# Side-chain replacements in a nanobody against a Bdellovibrio DUF3857 protein

The target, a DUF3857 domain-containing protein from an unclassified Bdellovibrio (possibly one domain of it): MKSLFAALLVSLAFLGSAHASEWTHVLTTTLMTTSPDYKDILIHERGTYSEIRLQVMGHARIDRFDTISHVLWGKQVFGLDGEYQPEDVRTATLDKATKIRWVRIYASSLPEGMPIPVRIWMR

The starting nanobody: QVQLVESGGGLVQAGGSLRLSCAASGRTSSIFAMGWFRQAQGKEREFVATIFWSDGETYYTNSVKGRFTISRDDATNTVYLQMNSLKPEDTAIYYCAAAAGFRRYSREEFNPFAYWGQGTQVTVSS

A model of the two together, with the target as the first chain:
Amino acid sequence: MKSLFAALLVSLAFLGSAHASEWTHVLTTTLMTTSPDYKDILIHERGTYSEIRLQVMGHARIDRFDTISHVLWGKQVFGLDGEYQPEDVRTATLDKATKIRWVRIYASSLPEGMPIPVRIWMR
Amino acid sequence: QVQLVESGGGLVQAGGSLRLSCAASGRTSSIFAMGWFRQAQGKEREFVATIFWSDGETYYTNSVKGRFTISRDDATNTVYLQMNSLKPEDTAIYYCAAAAGFRRYSREEFNPFAYWGQGTQVTVSS
Repeated sequence: MKSLFAALLVSLAFLGSAHASEWTHVLTTTLMTTSPDYKDILIHERGTYSEIRLQVMGHARIDRFDTISHVLWGKQVFGLDGEYQPEDVRTATLDKATKIRWVRIYASSLPEGMPIPVRIWMR
Repeated sequence: QVQLVESGGGLVQAGGSLRLSCAASGRTSSIFAMGWFRQAQGKEREFVATIFWSDGETYYTNSVKGRFTISRDDATNTVYLQMNSLKPEDTAIYYCAAAAGFRRYSREEFNPFAYWGQGTQVTVSS
């Protein structure tokens, strides 16, 4: 559990919901020009999440972001797609809290031969 | 392409056991999960169990927990479903399925299992 700014989180901790409000860094990976133009990334953190935060550390277009749940049901996530500049961050809300087993990221407009780091948090 | 072949179905009395097998062939290096679904007459196909290839983690529908065990053999790309303490309610056609990484998705909601076996009948008599 990461330390967060204290004033708001202290009040939530007394209500027993502090873990639901804190971001978990679930993975760091890289995107590269590939065929096919997507990457499957296994999520090893065993939480149930309702929000996803994506940070892209270089120039890229995210064309689609999918979650696949622990019962292997896939859903497209909206709000993370679009053009990213280095270190841009976007956040999306899921319709329901979900135990996510992997994600798929479709990306384009990547620099040739350059891996672009991405970081993903969930809560 | 991935081809799946099930075996091991049959008739068994309540309380008995069966072991289903599913062998995968073709482009098997792209498989990241395999699982079992079942369809009883007059019902929709339902999830039974899955196993993830990278870490061996397993998930079960609630009605089979403690009775069914999914396992795998990495060397042969084969998945097994050990079914113990069988009940008449377990009677169904059992399908093996695989999720592989080379299929693009276009729908907002989707089942990532793109490859299916022909199914094997399991009948549990009282």

The site was mostly a surface of β-strands. The nanobody's CDR3 ran across the target's Tyr38, Arg104, Tyr106 and Arg64, then along the strand from Leu72 to Gln76. CDR1 touched the target's Trp102, and CDR2 lay near its Arg46, His70 and Arg101.

All structures and changes in binding described here came from computation, with nothing measured. Numbering is sequential along each chain and follows no antibody scheme. Each variant was compared with the parent sequence, meaning the best design up to that point.

## 1. E108K

The binder's Glu108, in CDR3, made a backbone-to-backbone hydrogen bond with the target's Gln76 and rested against Phe78. Reversing its charge was predicted to be tolerated, and the parent sequence stayed.

Lysine kept both contacts, although the binder's Glu109 lost its salt bridge to the target's Lys75. A backbone bond and nonpolar packing need no particular charge, which probably explains the indifference.

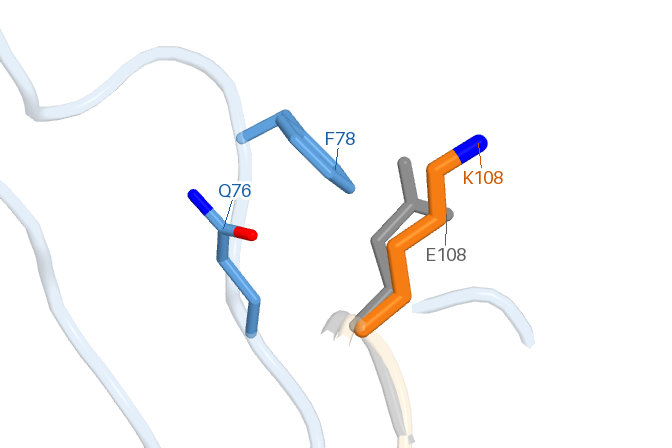
E108K beside the target's Gln76 and Phe78, with the old side chain gray, the new one orange and target residues blue. Dashes in these pictures mark polar contacts in a single prediction; some don't hold up in repeat predictions, and the text doesn't count them.

## 2. F32W

In CDR1, Phe32 packed against the target's Trp102. The tryptophan variant ranked worse and was dropped.

No reliable binding pose emerged. The larger double ring may not have fitted in the space beside the target's own tryptophan.

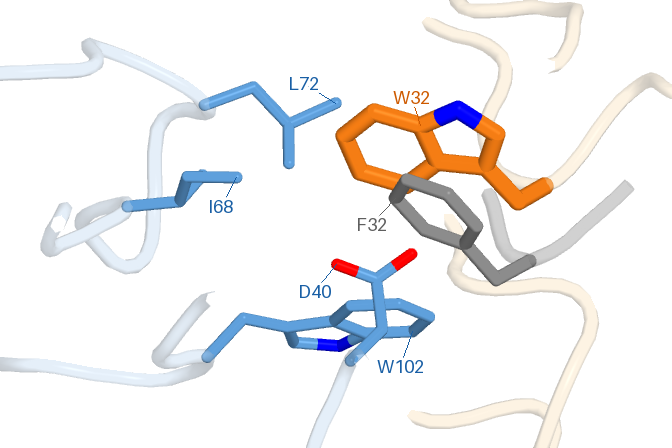
F32W with the target's Asp40, Ile68, Leu72 and Trp102.

## 3. E57R

Glu57 of CDR2 lay against the target's Arg46 and formed salt bridges with both Arg46 and Arg101. Arginine came out ahead in the prediction, giving a new parent sequence.

Arg57 packed against the target's His44 and hydrogen-bonded to it. Meanwhile, the binder's Asp55 lost its salt bridge to Arg101, and Phe52 left Leu72 and Arg101. The long side chain may have found a better anchor, but the contacts do not fully explain the gain. Exposed salt bridges can be worth little, since water competes for both partners.

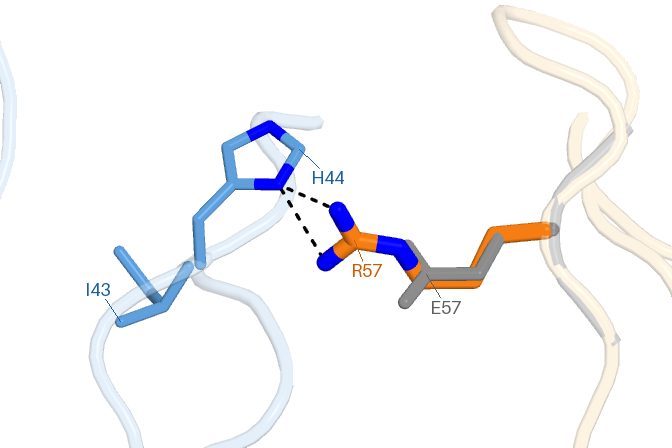
An overlay showing E57R with the target's Ile43 and His44.

## 4. F32Y, Y105N and R107K

The binder's Phe32 now touched the target's Asp40 as well as Trp102. In CDR3, Tyr105 lay against the target's Arg104 and bonded through its backbone to Tyr106, while the backbone of Arg107 bonded to Arg64. Together, these replacements were predicted to be severely damaging, and none was kept.

The complex could not be modelled with confidence. A second enlargement at position 32 was a plausible suspect, but the variant isolated no single cause.

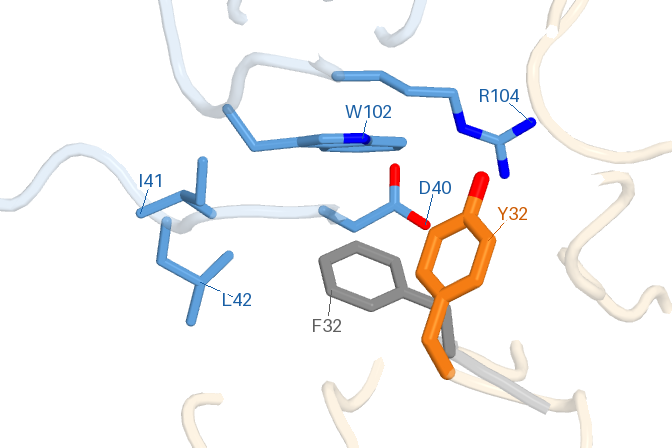
An overlay showing F32Y with the target's Asp40, Leu42, Trp102 and Arg104.

## 5. E108K

This replacement returned, now alongside Arg57, with Glu108 still bonded to the target's Gln76 backbone and touching Phe78. It ranked level with the parent sequence, which was retained.

Lysine again preserved those contacts, and the binder's Glu109 again lost its salt bridge to the target's Lys75. Neither that bridge nor the charge at position 108 appeared decisive.

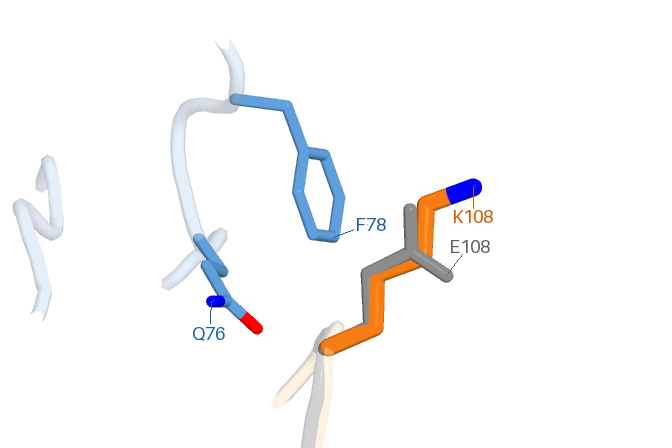
E108K with the target's Gln76 and Phe78.

## 6. S106Y

The binder's Ser106, in CDR3, only grazed the target's Arg64. Tyrosine was predicted to be tolerated, with no clear gain, so serine stayed.

The new residue hydrogen-bonded to Arg64 through its backbone. Its ring found no partner, suggesting that this position had room for bulk but little use for it.

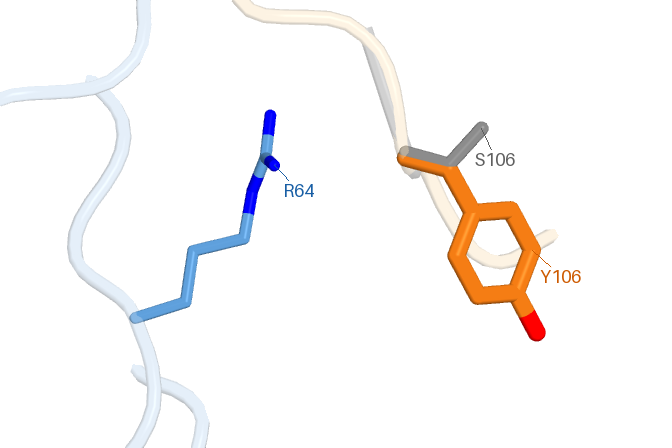
S106Y next to the target's Arg64.

## 7. D55I, F102V and E109T

Asp55 of CDR2 brushed the target's Leu42 and His44, and Phe102 of CDR3 made slight contact with Tyr38. The binder's Glu109 was more engaged, hydrogen-bonding to the target's Trp73, packing against Trp73 and Lys75, and forming a salt bridge with Lys75. The variant fell far behind in the prediction and was discarded.

It gave no dependable pose. All three new residues branch close to the backbone, which can constrain a loop, and Glu109 had the most contacts to lose. Their separate effects remained unknown.

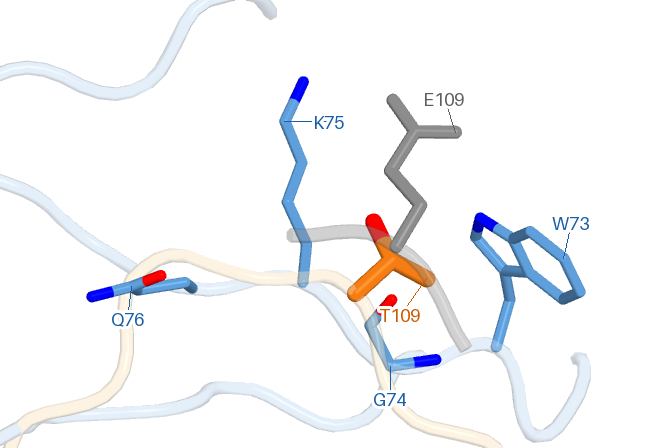
An overlay showing E109T with the target's Trp73, Gly74, Lys75 and Gln76.

## 8. E108Y

Here tyrosine replaced the binder's Glu108, still paired with the target's Gln76 backbone and resting on Phe78. The variant ranked far worse, leaving the parent sequence unchanged.

No convincing complex was found. Since glutamate and lysine both worked, the likely problem was shape: a flexible chain could settle beside Phe78 where a broad, rigid ring could not.

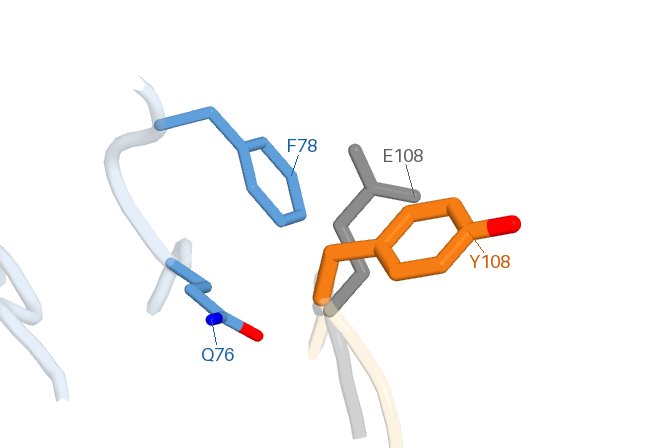
E108Y with the target's Gln76 and Phe78.

## 9. F102W

The binder's Phe102 had only marginal contact with the target's Tyr38. Enlarging it to tryptophan was predicted to be highly damaging, and the replacement was rejected.

The binding pose became uncertain. Sparse contact did not necessarily mean spare room, and the bigger ring may have crowded the target or disturbed CDR3 itself.

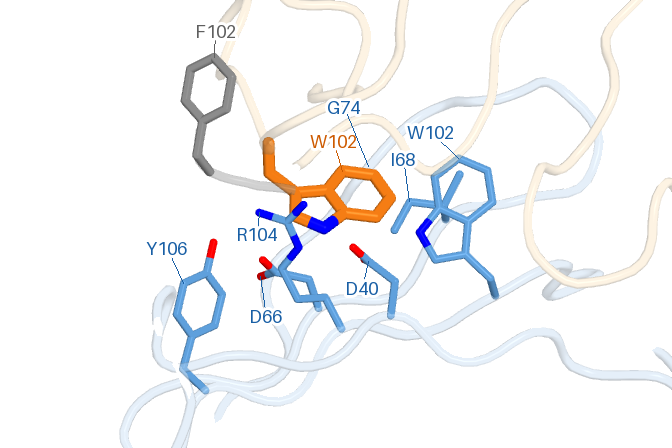
An overlay showing F102W with the target's Asp40, Ile68, Trp102 and Arg104.

## 10. P112L

Late in CDR3, Pro112 sat on a hydrophobic patch formed by the target's Ile68, Leu72 and Trp102. Leucine was predicted to be advantageous and entered the parent sequence.

Leu112 kept Ile68 and Leu72, gave up Trp102, and added a backbone-to-backbone hydrogen bond with Leu72. Proline lacks an amide hydrogen, so replacing it probably allowed better strand pairing while preserving nonpolar contact.

Elsewhere, the binder's Phe52 moved from the target's Leu42 onto His70, Leu72 and Arg101. The binder's Phe32 lost contact with Asp40, and its Phe47 with Leu72.

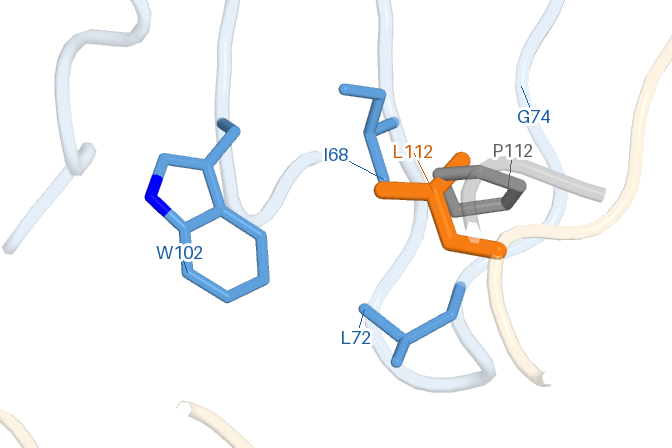
P112L among the target's Ile68, Leu72, Gly74 and Trp102.

## 11. E109P

The binder's Glu109 packed against the target's Trp73 and Lys75, with a salt bridge to the lysine. With proline there, the design came out far behind in the prediction and was set aside.

No trustworthy pose remained. Losing the salt bridge had been tolerated earlier, so lost packing or backbone strain was the likelier cause. This residue sat between the binder's positions 108 and 110, both paired with the target's strand.

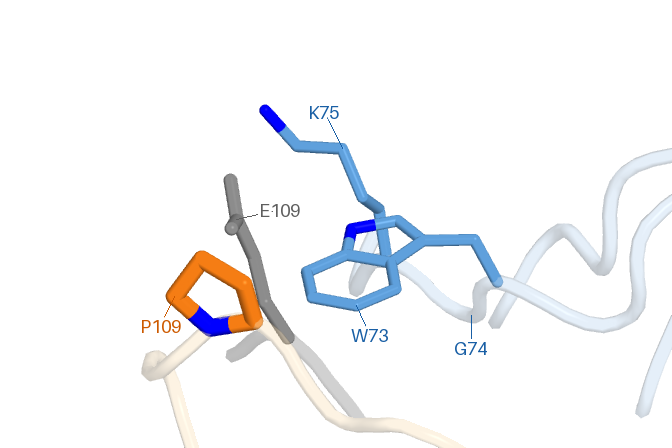
E109P with the target's Trp73, Gly74 and Lys75.

## 12. Y105Q

By now, the binder's Tyr105 contacted the target only through a backbone hydrogen bond to Arg64. The glutamine variant ranked better and became the parent sequence.

The backbone of Gln105 bonded to the target's Tyr106 instead, and the binder's Phe110 was seen packing against Ile68. A slimmer, flexible side chain may have let CDR3 settle more comfortably, as glutamine's side chain made no evident contact of its own.

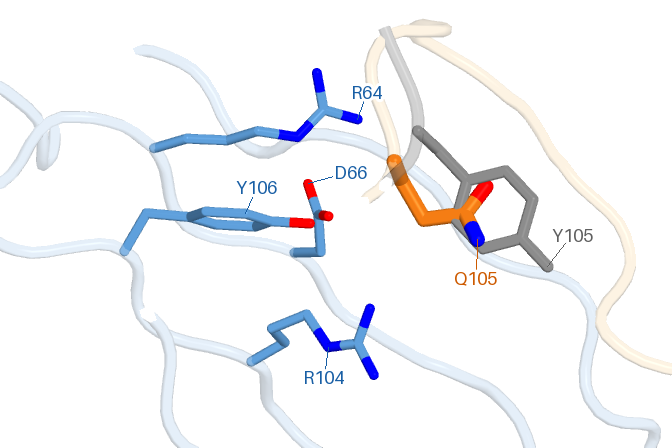
Y105Q with the target's Arg64, Asp66, Arg104 and Tyr106.

## 13. F110Y

Phe110 of CDR3 lay against the target's Asp66, Ile68 and Gly74, and paired with the Gly74 backbone. Adding a hydroxyl was predicted to be advantageous, so tyrosine was carried forward.

Tyr110 hydrogen-bonded to Asp66 and kept its packing on Asp66 and Gly74 and its backbone bond, though not the Ile68 contact. The hydroxyl probably helped by giving the carboxylate a partner that phenylalanine could not supply.

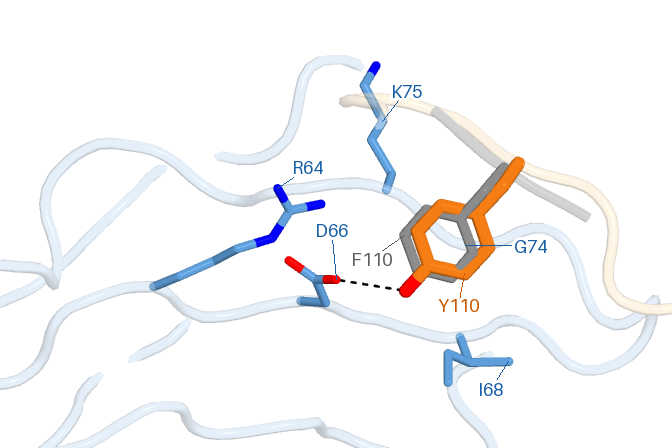
F110Y with the target's Arg64, Asp66, Ile68 and Gly74.

## 14. F102M, S106N and E108K

The binder's Phe102 now packed against the target's Asp40 and Trp102. Ser106 lightly touched the target's Arg64, and Glu108 retained its contacts with Gln76 and Phe78. This combination came out ahead in the prediction, and all three replacements joined the parent sequence.

Met102 preserved the packing and added backbone hydrogen bonds to the target's Tyr38 and Arg104. The backbone of Asn106 bonded to Arg64, and Lys108 kept glutamate's contacts, while the binder's Arg57 stopped packing on His44. Flexible methionine may have seated the loop better than an aromatic ring. E108K alone had been neutral in earlier backgrounds, but credit here belonged to the group.

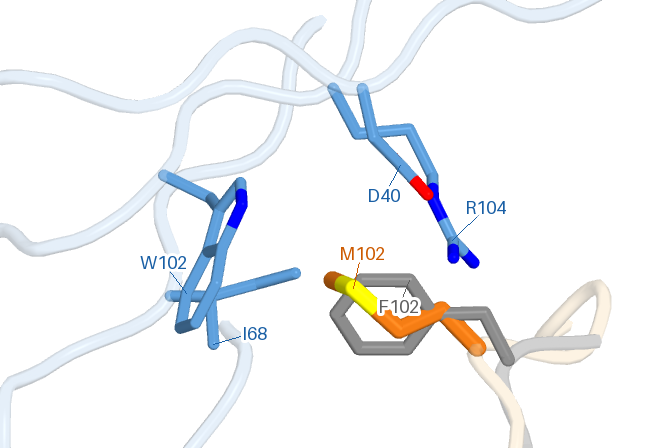
F102M with the target's Asp40, Ile68, Trp102 and Arg104.

## 15. R57K, R104K and N106T

The binder's Arg57 bonded to the target's His44 backbone and packed against Arg46, close to the like charges of Arg46 and Arg101. The binder's Arg104 formed a salt bridge with the target's Asp37, bonded through its backbone to Tyr38, and packed against Tyr38 and Tyr106. The backbone of Asn106 bonded to Arg64. The variant ranked worse, and the parent sequence stood.

Lys57 kept the His44 bond and the unfavorable charge neighbors but lost the Arg46 packing. Lys104 lost only the Tyr38 hydrogen bond, and Thr106 still bonded to Arg64. Elsewhere, the binder's Phe52 left the target's His70 and Trp102, although Leu112 regained Trp102. The binder's Tyr59 left the target's Lys99, which was now near the like-charged Lys65 of the binder. Arginine's flat guanidinium group may have packed better than lysine's tip, but no replacement was tested alone.

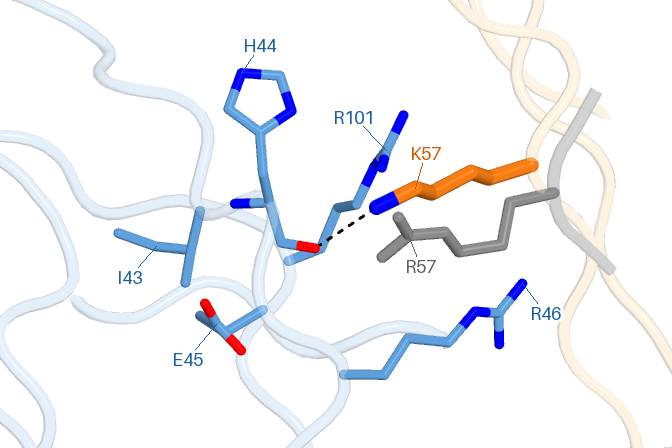
R57K with the target's His44, Glu45, Arg46 and Arg101.

## The resulting design

The best design overall was variant 14: QVQLVESGGGLVQAGGSLRLSCAASGRTSSIFAMGWFRQAQGKEREFVATIFWSDGRTYYTNSVKGRFTISRDDATNTVYLQMNSLKPEDTAIYYCAAAAGMRRQNRKEYNLFAYWGQGTQVTVSS

It carried E57R, F102M, Y105Q, S106N, E108K, F110Y and P112L. It ranked far better than the starting nanobody, with a confidently predicted interface.

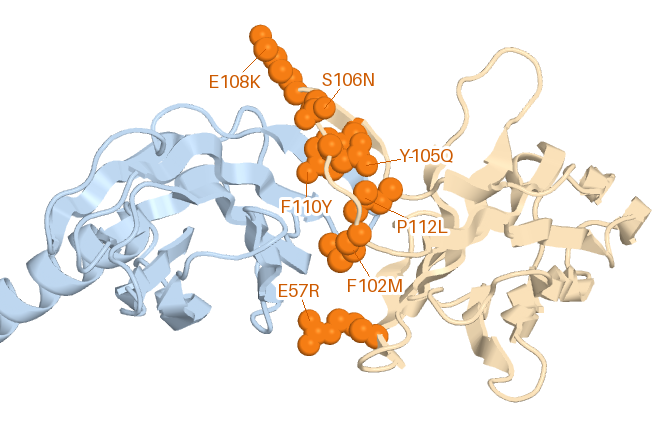
The final complex, with the target pale blue, the binder pale orange and side chains that differ from the start as orange spheres.

## What this target wants

The predictions favored a CDR3 whose backbone followed the target's strands. Binder positions 108, 110 and 112 paired with Gln76, Gly74 and Leu72, while positions 102 to 107 bonded to Tyr38, Arg104, Tyr106 and Arg64.

The best-supported binder side chains were leucine at 112 on the hydrophobic patch, tyrosine at 110 facing the target's Asp66, glutamine at 105, and arginine at 57 reaching His44. Position 108 accepted a flexible chain of either charge, and 106 was permissive. Methionine at 102 was favored as part of a group. The final model also retained the binder's Phe32 and Phe52 against the target's Leu72 and Trp102, Arg104 against Asp37 and Tyr38, and Glu109 against Trp73 and Lys75.

The predictions argued against tryptophan at binder positions 32 and 102, tyrosine at 108, and proline at 109 or 112. Overall, they favored fit and backbone hydrogen bonding over added bulk or simple charge matching.